Designing a nanobody against ribosomal protein uL23

A phenylalanine in a loop near the end of the chain offers a binder an aromatic ring to pack against. It belongs to our target, large ribosomal subunit protein uL23 from Bacilli, and shares the site with a stretch near the start of the chain.

Target sequence: MDARDIILRPVITEQTMGDLDDKRYTFEVDVRATKPQIKRAVEEIFDVQVEKINTANVRGKLKRQGRFVGYTKKSKKAIVKLSAASKDIQLFNEN

Starting nanobody: QVQLQESGGGLVQAGGSLRLSCAASGNSNDLYLLGWYRQAPGKEREFVAAISYEGVTKYADSVKGRFTISRDNAKNTVYLQMNSLKPEDTAVYYCASGFRGYWGQGTQVTVSS

Predicted starting complex, target first:
């Protein structure tokens, strides 16, 4: 699985912006991705050193449209902690 | 692949206002972070403002208080309201997708004294 297929987008909220001071970055990732796969993908894409990865699965919600019932798409988030020696990831592409 | 199309540039007197628009289309994962950059003749391209899908904004110090970035997620369109314009704001303004680095063609803004 290609690194660009594993790391889908950054998650940028007021909460996650606060985490940047601790070198923690939140991404939406492929639900099938494992922690080693995510670590390798982040290190490859951003040229950084990853210290720790935590993941959280976000459940789909039950949804009803007329007589049809199904779940919304589940998602997976990864909280990536960079090592202290690592350079930062530039989320806003500031030069 | 992402397409970015800027509009709204033009000539304006110092102290005036302009509103730039950028219509974005393509892979939705590449549209979550959108922004504006500018480049004056003979200078490097510089960051102006960015906004996330979730509504978090960031501004360059040189434009804080004068420029406002906003977006309409239903239309995938980002706006830059530029008030109190100065001659130093003269530049080509580019819409950009921040995560994967896509760029628009640019729109000229000229502020006369």
């Amino acid at each position: 699985m290609d690194a660009r297929d594993i790391i889908l987008r950054p998650v940028i909220t007021e909460q996650t912006m606060g985490d940047l001071d601790d070198k923690r970055y939140t991404f939406e990732v492929d639900v099938r991705a494992t922690k080693p796969q995510i670590k390798r993908a982040v290190e490859e894409i951003f040229d950084v050193q990853v210290e720790k990865i935590n993941t959280a699965n976000v459940r789909g919600k039950l949804k009803r449209q007329g007589r049809f019932v199904g779940y919304t798409k589940k998602s997976k988030k990864a909280i990536v902690k960079l090592s202290a020696a690592s350079k930062d990831i530039q989320l806003f592409n500031e030069n | 692949q992402v397409q970015l199309q800027e509009s709204g540039g033009g000539l304006v007197q110092a102290g005036g206002s302009l509103r730039l628009s950028c219509a974005a289309s393509g892979n939705s994962n590449d549209l979550y972070l959108l922004g504006w950059y500018r480049q004056a003749p003979g200078k490097e391209r510089e960051f102006v403002a960015a906004i996330s899908y979730e509504g978090v904004t960031k501004y360059a110090d040189s434009v804080k208080g004068r420029f406002t970035i906003s977006r309409d997620n239903a239309k995938n369109t980002v706006y830059l309201q530029m008030n109190s314009l100065k001659p130093e704001d003269t530049a080509v303004y580019y819409c950009a997708s921040g995560f994967r680095g896509y760029w628009g063609q640019g729109t000229q803004v000229t502020v006369s004294s």

All structures and binding effects here are computed, and none is measured. Residues are numbered sequentially along each chain, without an antibody numbering scheme. Each candidate is compared with the parent sequence, the best design so far, and every mutation is in the nanobody.

1. Asn29, in CDR1, rests against target Leu8. Will Asn29Gly let the nanobody engage the target more strongly? Result: No, the prediction is for weaker binding. No reliable bound structure emerges. Glycine removes the side chain and may also loosen the loop.

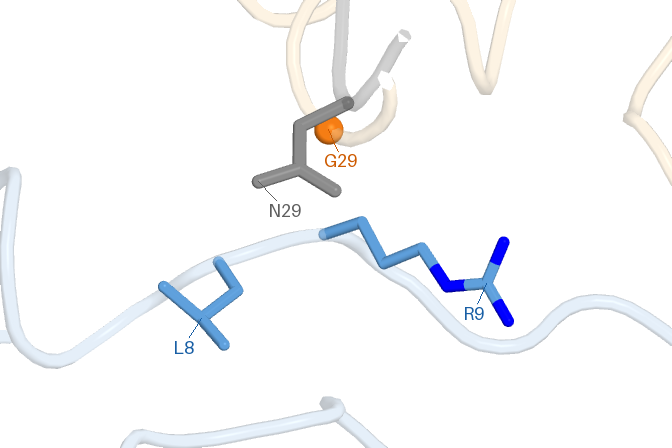
Asn29Gly beside target Leu8 and Arg9, with the old side chain gray, the new one orange and target residues blue. Only one of the repeated predictions is pictured each time, with dashes for its possible hydrogen bonds; the text counts only contacts that most of the models share.

2. Tyr32, also in CDR1, lies against target Arg9. Suppose we claim that Tyr32Phe would impair recognition. True? Result: True, predicted recognition is greatly impaired, and the binding geometry is uncertain. Only the hydroxyl is removed, so it probably matters, although the starting contacts do not show why.

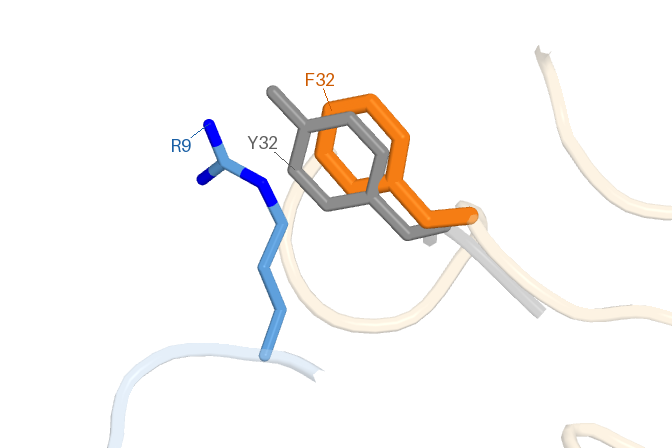
Tyr32Phe beside target Arg9.

3. Asn29Leu puts a hydrophobic side chain at the CDR1 contact with target Leu8. Is binding better, or not? Result: Not. It is predicted to be far worse, with no dependable placement of the nanobody. Since glycine also falls short, this position may need asparagine's compact, polar amide.

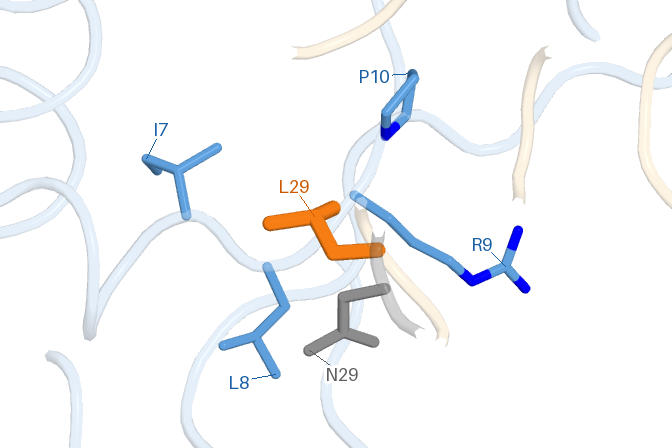
Asn29Leu overlaid on the parent's pose, near target Ile7, Leu8, Arg9 and Pro10.

4. Tyr32Met trades the ring against target Arg9 for a flexible chain. Should it be considered a gain-of-binding variant? Result: No, it loses a great deal of predicted binding, and the complex is poorly defined. Methionine offers neither ring nor hydroxyl, and both may be needed.

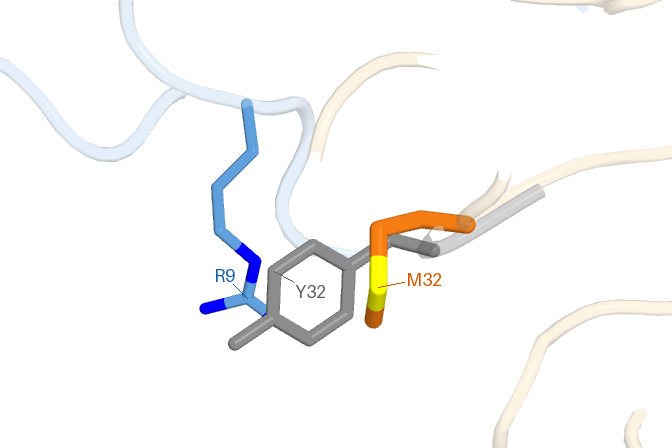
Tyr32Met next to target Arg9.

5. Leu33 in CDR1 contacts target Ile12 and Phe92, while Arg100 in CDR3 sits near the like charge of target Arg4. Will Leu33Met + Arg100Gly strengthen engagement? Result: No, modelled engagement is much weaker, without a trustworthy structure. Any relief of repulsion may be outweighed by poorer packing or a looser loop, but we cannot separate the mutations.

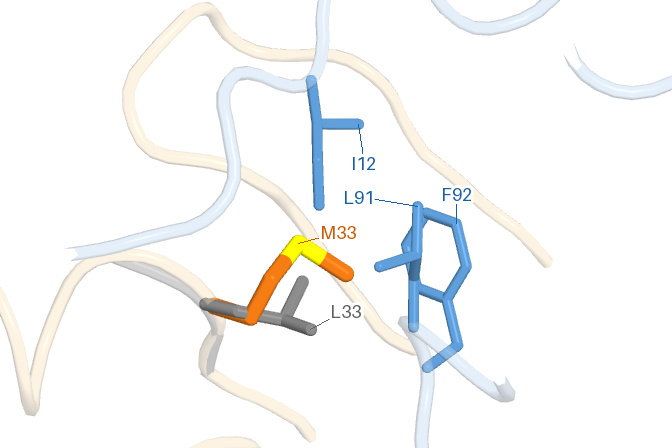
Leu33Met overlaid on the parent's pose, near target Ile12, Leu91 and Phe92.

6. Ser52, in CDR2, touches target Ile12 and hydrogen-bonds to its backbone. Ser52Glu would impair recognition: true or false? Result: True, computed recognition suffers badly, and no convincing arrangement is found. A longer, charged side chain probably has no room so close to the target's backbone.

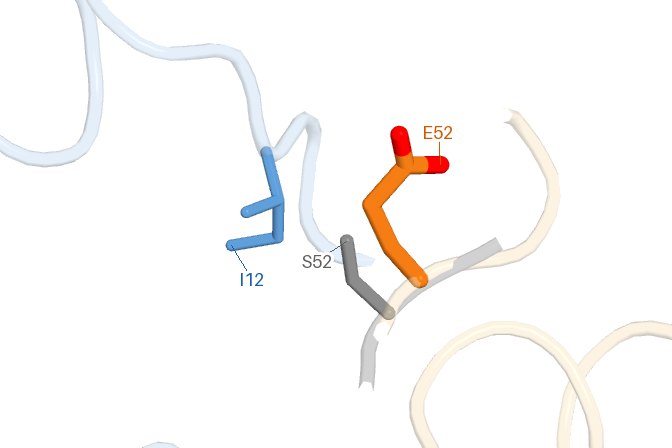
Ser52Glu beside target Ile12.

7. Val56, in CDR2, lies along target Ile12, Thr13 and Glu14. Is binding better after Val56Leu? Result: No, it is predicted to be worse, and the nanobody's position is uncertain. Extra hydrophobic bulk, branched farther from the backbone, may suit this partly polar stretch poorly.

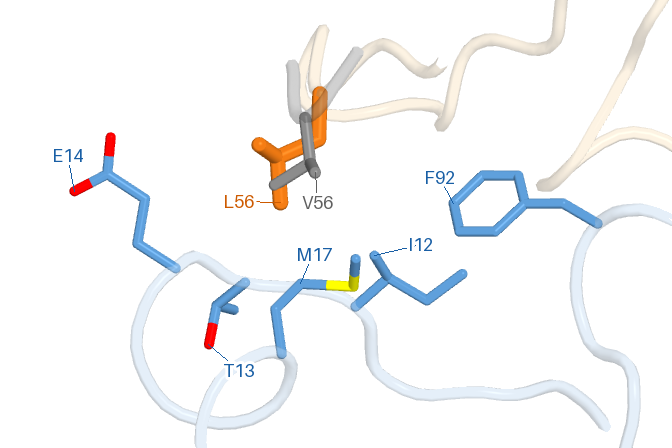
Val56Leu with target Ile12, Thr13, Glu14, Met17 and Phe92.

8. Tyr32 meets target Arg9, and Phe99 in CDR3 contacts target Pro10 and Phe46. Does Tyr32Phe + Phe99Val count as a gain of binding? Result: No, the predicted loss is large, with no reliable complex. Tyr32Phe is very damaging alone, so we learn little about Phe99Val.

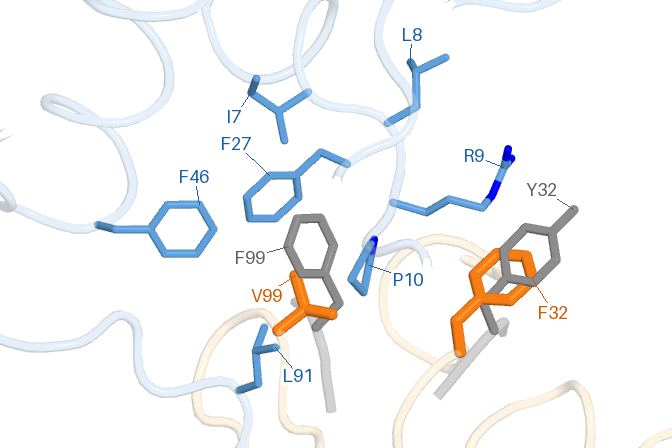
Tyr32Phe + Phe99Val near target residues including Arg9, Pro10 and Phe46.

9. Ser52Trp places a large aromatic group where serine bonds to the backbone of target Ile12. Will the nanobody engage more strongly? Result: No, far less strongly in the prediction, which settles on no clear binding mode. As with glutamate, crowding is the likely cause.

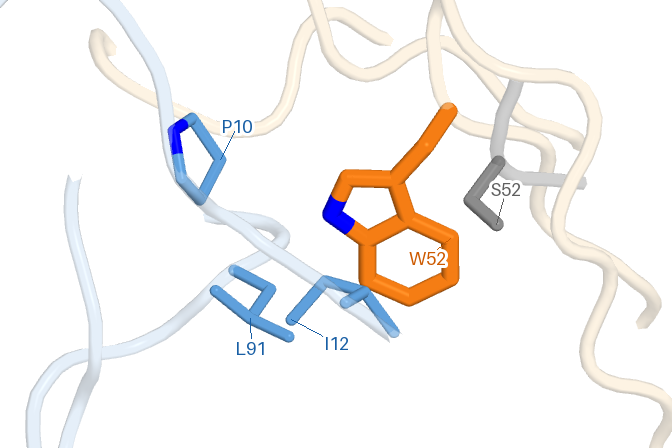
Ser52Trp among target Pro10, Ile12 and Leu91.

10. Lys58, in CDR2, leans on target Phe92 and forms a salt bridge with target Glu94. Is it true that Lys58Phe would impair recognition? Result: Not true; predicted recognition stays about level, and the parent sequence is retained. The ring contacts target Ile12, Met17 and Phe92. Elsewhere, nanobody Asn29 and Phe99 gain contact with target Arg9, and nanobody Phe47 with target Phe92. This packing may offset the loss of two salt bridges, that of Lys58 and the one from nanobody Glu54 to target Arg9.

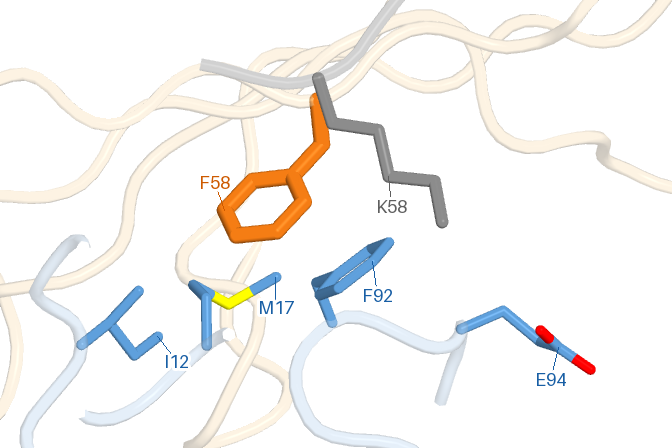
Lys58Phe with target Ile12, Met17, Phe92 and Glu94.

11. Ser52Ala removes the hydroxyl that bonds to the backbone of target Ile12. Is binding better, or not? Result: Not better; predicted binding is essentially unchanged, so serine stays. Alanine still touches Ile12, nanobody Phe99 reaches target Arg9, and nanobody Arg100 bonds to the backbone of target Ile7 and Leu8. Small size seems to matter more here than the hydroxyl, though the added contacts may be compensating.

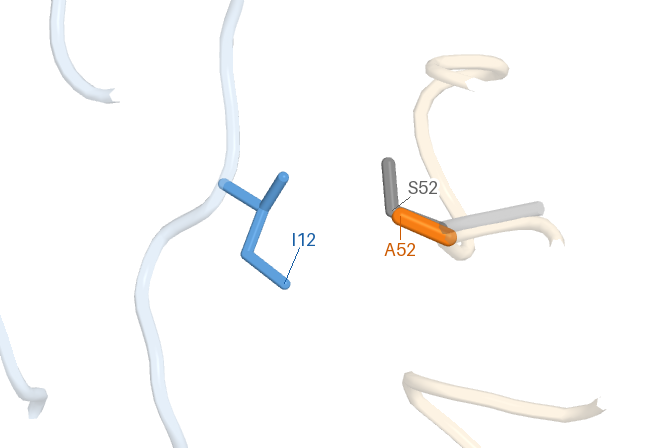
Ser52Ala beside target Ile12.

12. Leu33 and Ser52 both touch target Ile12, and Leu33 also meets target Phe92. Should we regard Leu33Phe + Ser52Trp as a gain-of-binding variant? Result: No, computed binding drops sharply, leaving no credible bound structure. Ser52Trp does comparable harm alone, so the effect of Leu33Phe remains unknown.

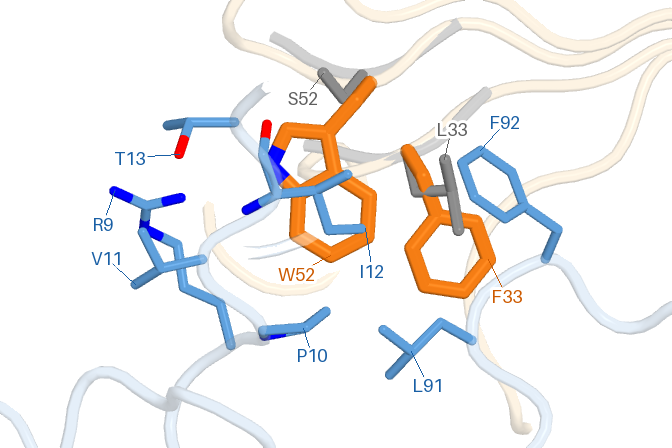
Leu33Phe + Ser52Trp overlaid on the parent's pose, near target residues including Ile12 and Phe92.

13. In CDR2, Glu54 forms a salt bridge with target Arg9 and touches Thr13, while Val56 lines target Ile12, Thr13 and Glu14. Will Glu54Tyr + Val56Lys strengthen engagement? Result: No, predicted engagement is far weaker, and the geometry is unresolved. Added bulk or a more positive loop near Arg9 could be responsible, but neither mutation is tested alone.

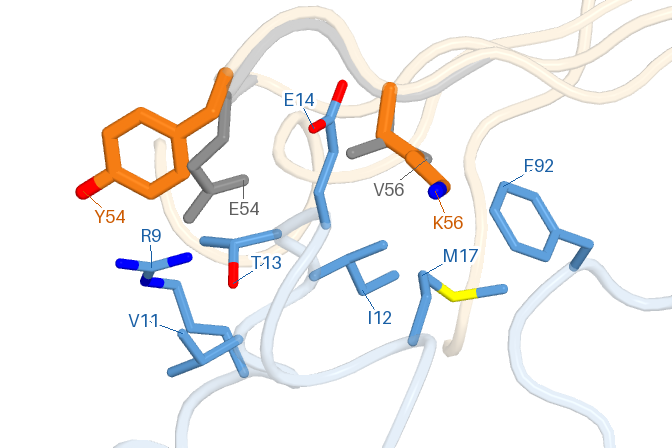
Glu54Tyr + Val56Lys overlaid on the parent's pose, along target residues including Arg9, Thr13 and Glu14.

14. Glu54Asp shortens the acidic side chain that pairs with target Arg9 and touches target Thr13. Would it be true to say that this impairs recognition? Result: Not true; predicted recognition improves, and this candidate becomes the parent sequence. Asp54 keeps the Thr13 contact but loses the salt bridge. Nanobody Asn29 now touches and hydrogen-bonds to Arg9, the backbone of nanobody Phe99 bonds to target Arg4, and nanobody Arg100 no longer has its like-charge encounter with Arg4. The shorter side chain may let the whole interface settle more favorably.

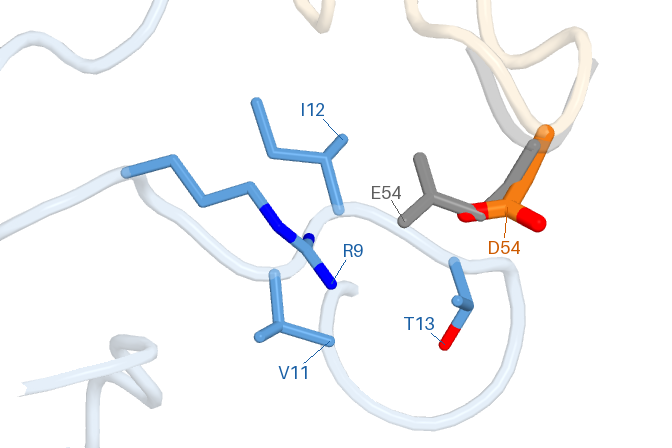
Glu54Asp with target Arg9, Val11, Ile12 and Thr13.

15. In this parent, Val56 touches target Ile12 and Thr13. Is binding better after Val56Glu, or not? Result: Better, yes, according to the prediction, and Glu56 is carried forward with Asp54. It keeps both contacts, reaches target Glu14 and Met17, and hydrogen-bonds to the backbone of Glu14. Despite that neighbor's negative charge, an unbranched stem with a hydrogen-bonding tip appears to fit, a tip that leucine lacks.

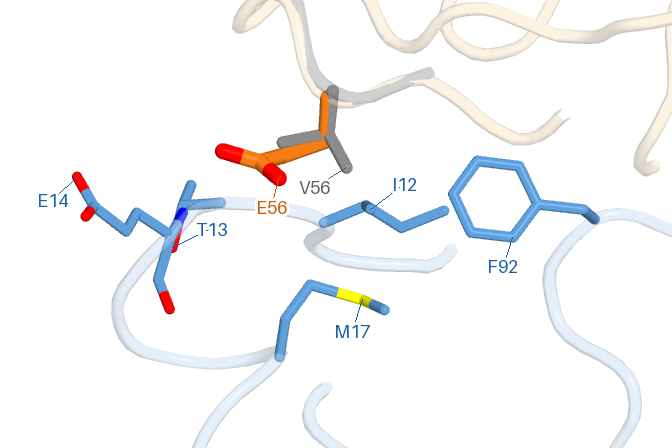
Val56Glu with target Ile12, Thr13, Glu14, Met17 and Phe92.

16. Tyr32 now spans target Arg9, Pro10, Val11 and Ile12 and bonds to the Ile12 backbone, while Leu33 contacts target Ile12 and Phe92. Is Tyr32Gln + Leu33Tyr a gain-of-binding variant? Result: No, it loses heavily in modelled binding, and its placement is unreliable. Losing the ring at 32 or crowding position 33 could each contribute.

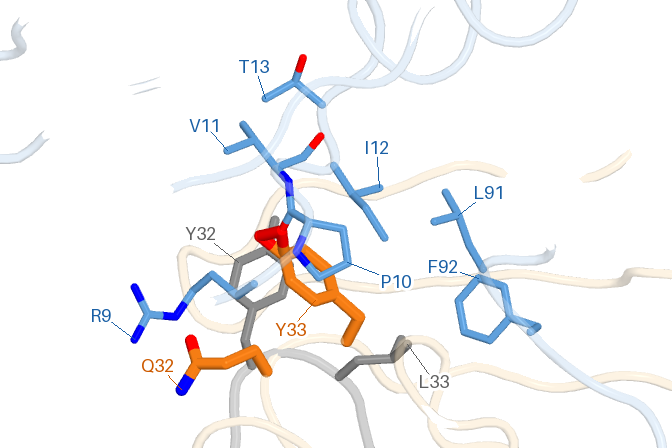
Tyr32Gln + Leu33Tyr near target residues including Arg9, Pro10, Ile12 and Phe92.

17. Tyr32Asn puts a short amide in place of the ring that runs from target Arg9 to Ile12. Will engagement be stronger? Result: No, it is expected to be much weaker, with no well-defined complex. Like the other replacements, asparagine probably cannot supply both broad packing and a bond to the Ile12 backbone.

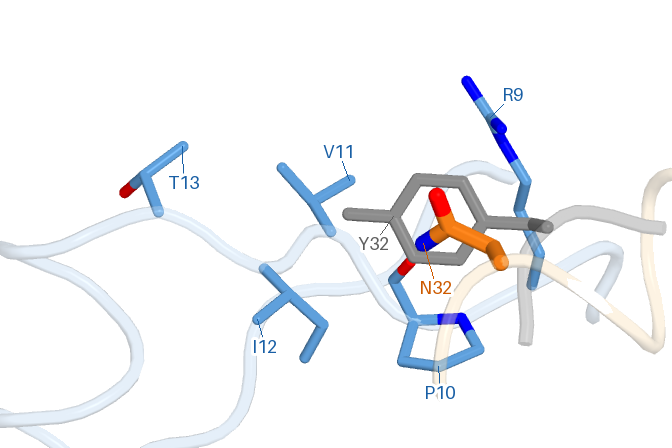
Tyr32Asn along the target stretch from Arg9 to Thr13.

18. Thr57 in CDR2 only grazes target Phe92, and Gly98 in CDR3 bonds through its backbone to target Asn93. Thr57Trp + Gly98Ser would impair recognition: true? Result: Not true; predicted recognition improves, and both mutations are kept. Trp57 still only brushes Phe92, whereas Ser98 retains the backbone bond and adds a side-chain hydrogen bond to Asn93. Nanobody Arg100 gains a bond to the backbone of target Ile7, while nanobody Phe99 loses contact with that residue. The serine's bond is a plausible explanation, but neither mutation is isolated.

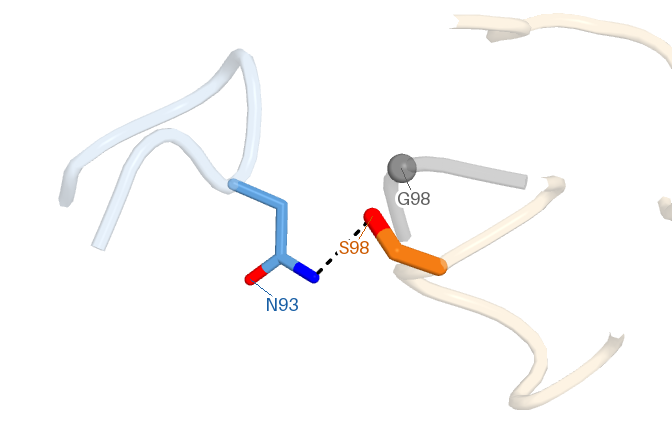
Gly98Ser beside target Asn93.

The best design overall carries Glu54Asp + Val56Glu + Thr57Trp + Gly98Ser. Its predicted binding is far better than that of the starting nanobody, and its interface is modelled with confidence.

Final nanobody: QVQLQESGGGLVQAGGSLRLSCAASGNSNDLYLLGWYRQAPGKEREFVAAISYDGEWKYADSVKGRFTISRDNAKNTVYLQMNSLKPEDTAVYYCASSFRGYWGQGTQVTVSS

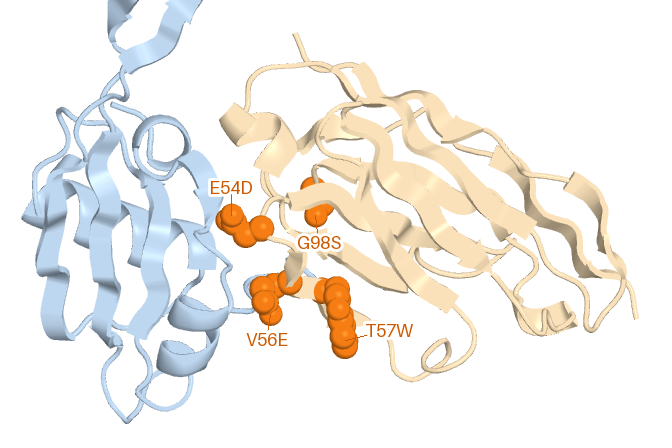
The whole final complex, with the target pale blue, the nanobody pale orange and the side chains that differ from the start as orange spheres.

What, then, does this target want? Along its stretch from Arg9 to Glu14, the predictions favor tyrosine at nanobody position 32, for both ring and hydroxyl, and asparagine at 29 to meet Arg9. They favor a small residue at 52, either serine or alanine, the short aspartate at 54, and glutamate at 56 to reach the Glu14 backbone.

Around target Phe92, the best model keeps nanobody Leu33, Ala50 and Lys58, although phenylalanine does about as well at 58. Nanobody Tyr37 and Ser98 bond to target Asn93, with Ser98 tested only alongside Trp57. Nanobody Phe99 covers target Arg9, Pro10 and Phe46, and nanobody Arg100 bonds to the backbone of target Arg4, Ile7 and Leu8. Positions 33, 99 and 100 are changed only in pairs, so their individual needs remain uncertain.

The predictions argue against replacing Tyr32, enlarging position 52, and using glycine or leucine at 29 or leucine at 56. They favor close fit and hydrogen bonds to the target's backbone, even where a salt bridge is given up.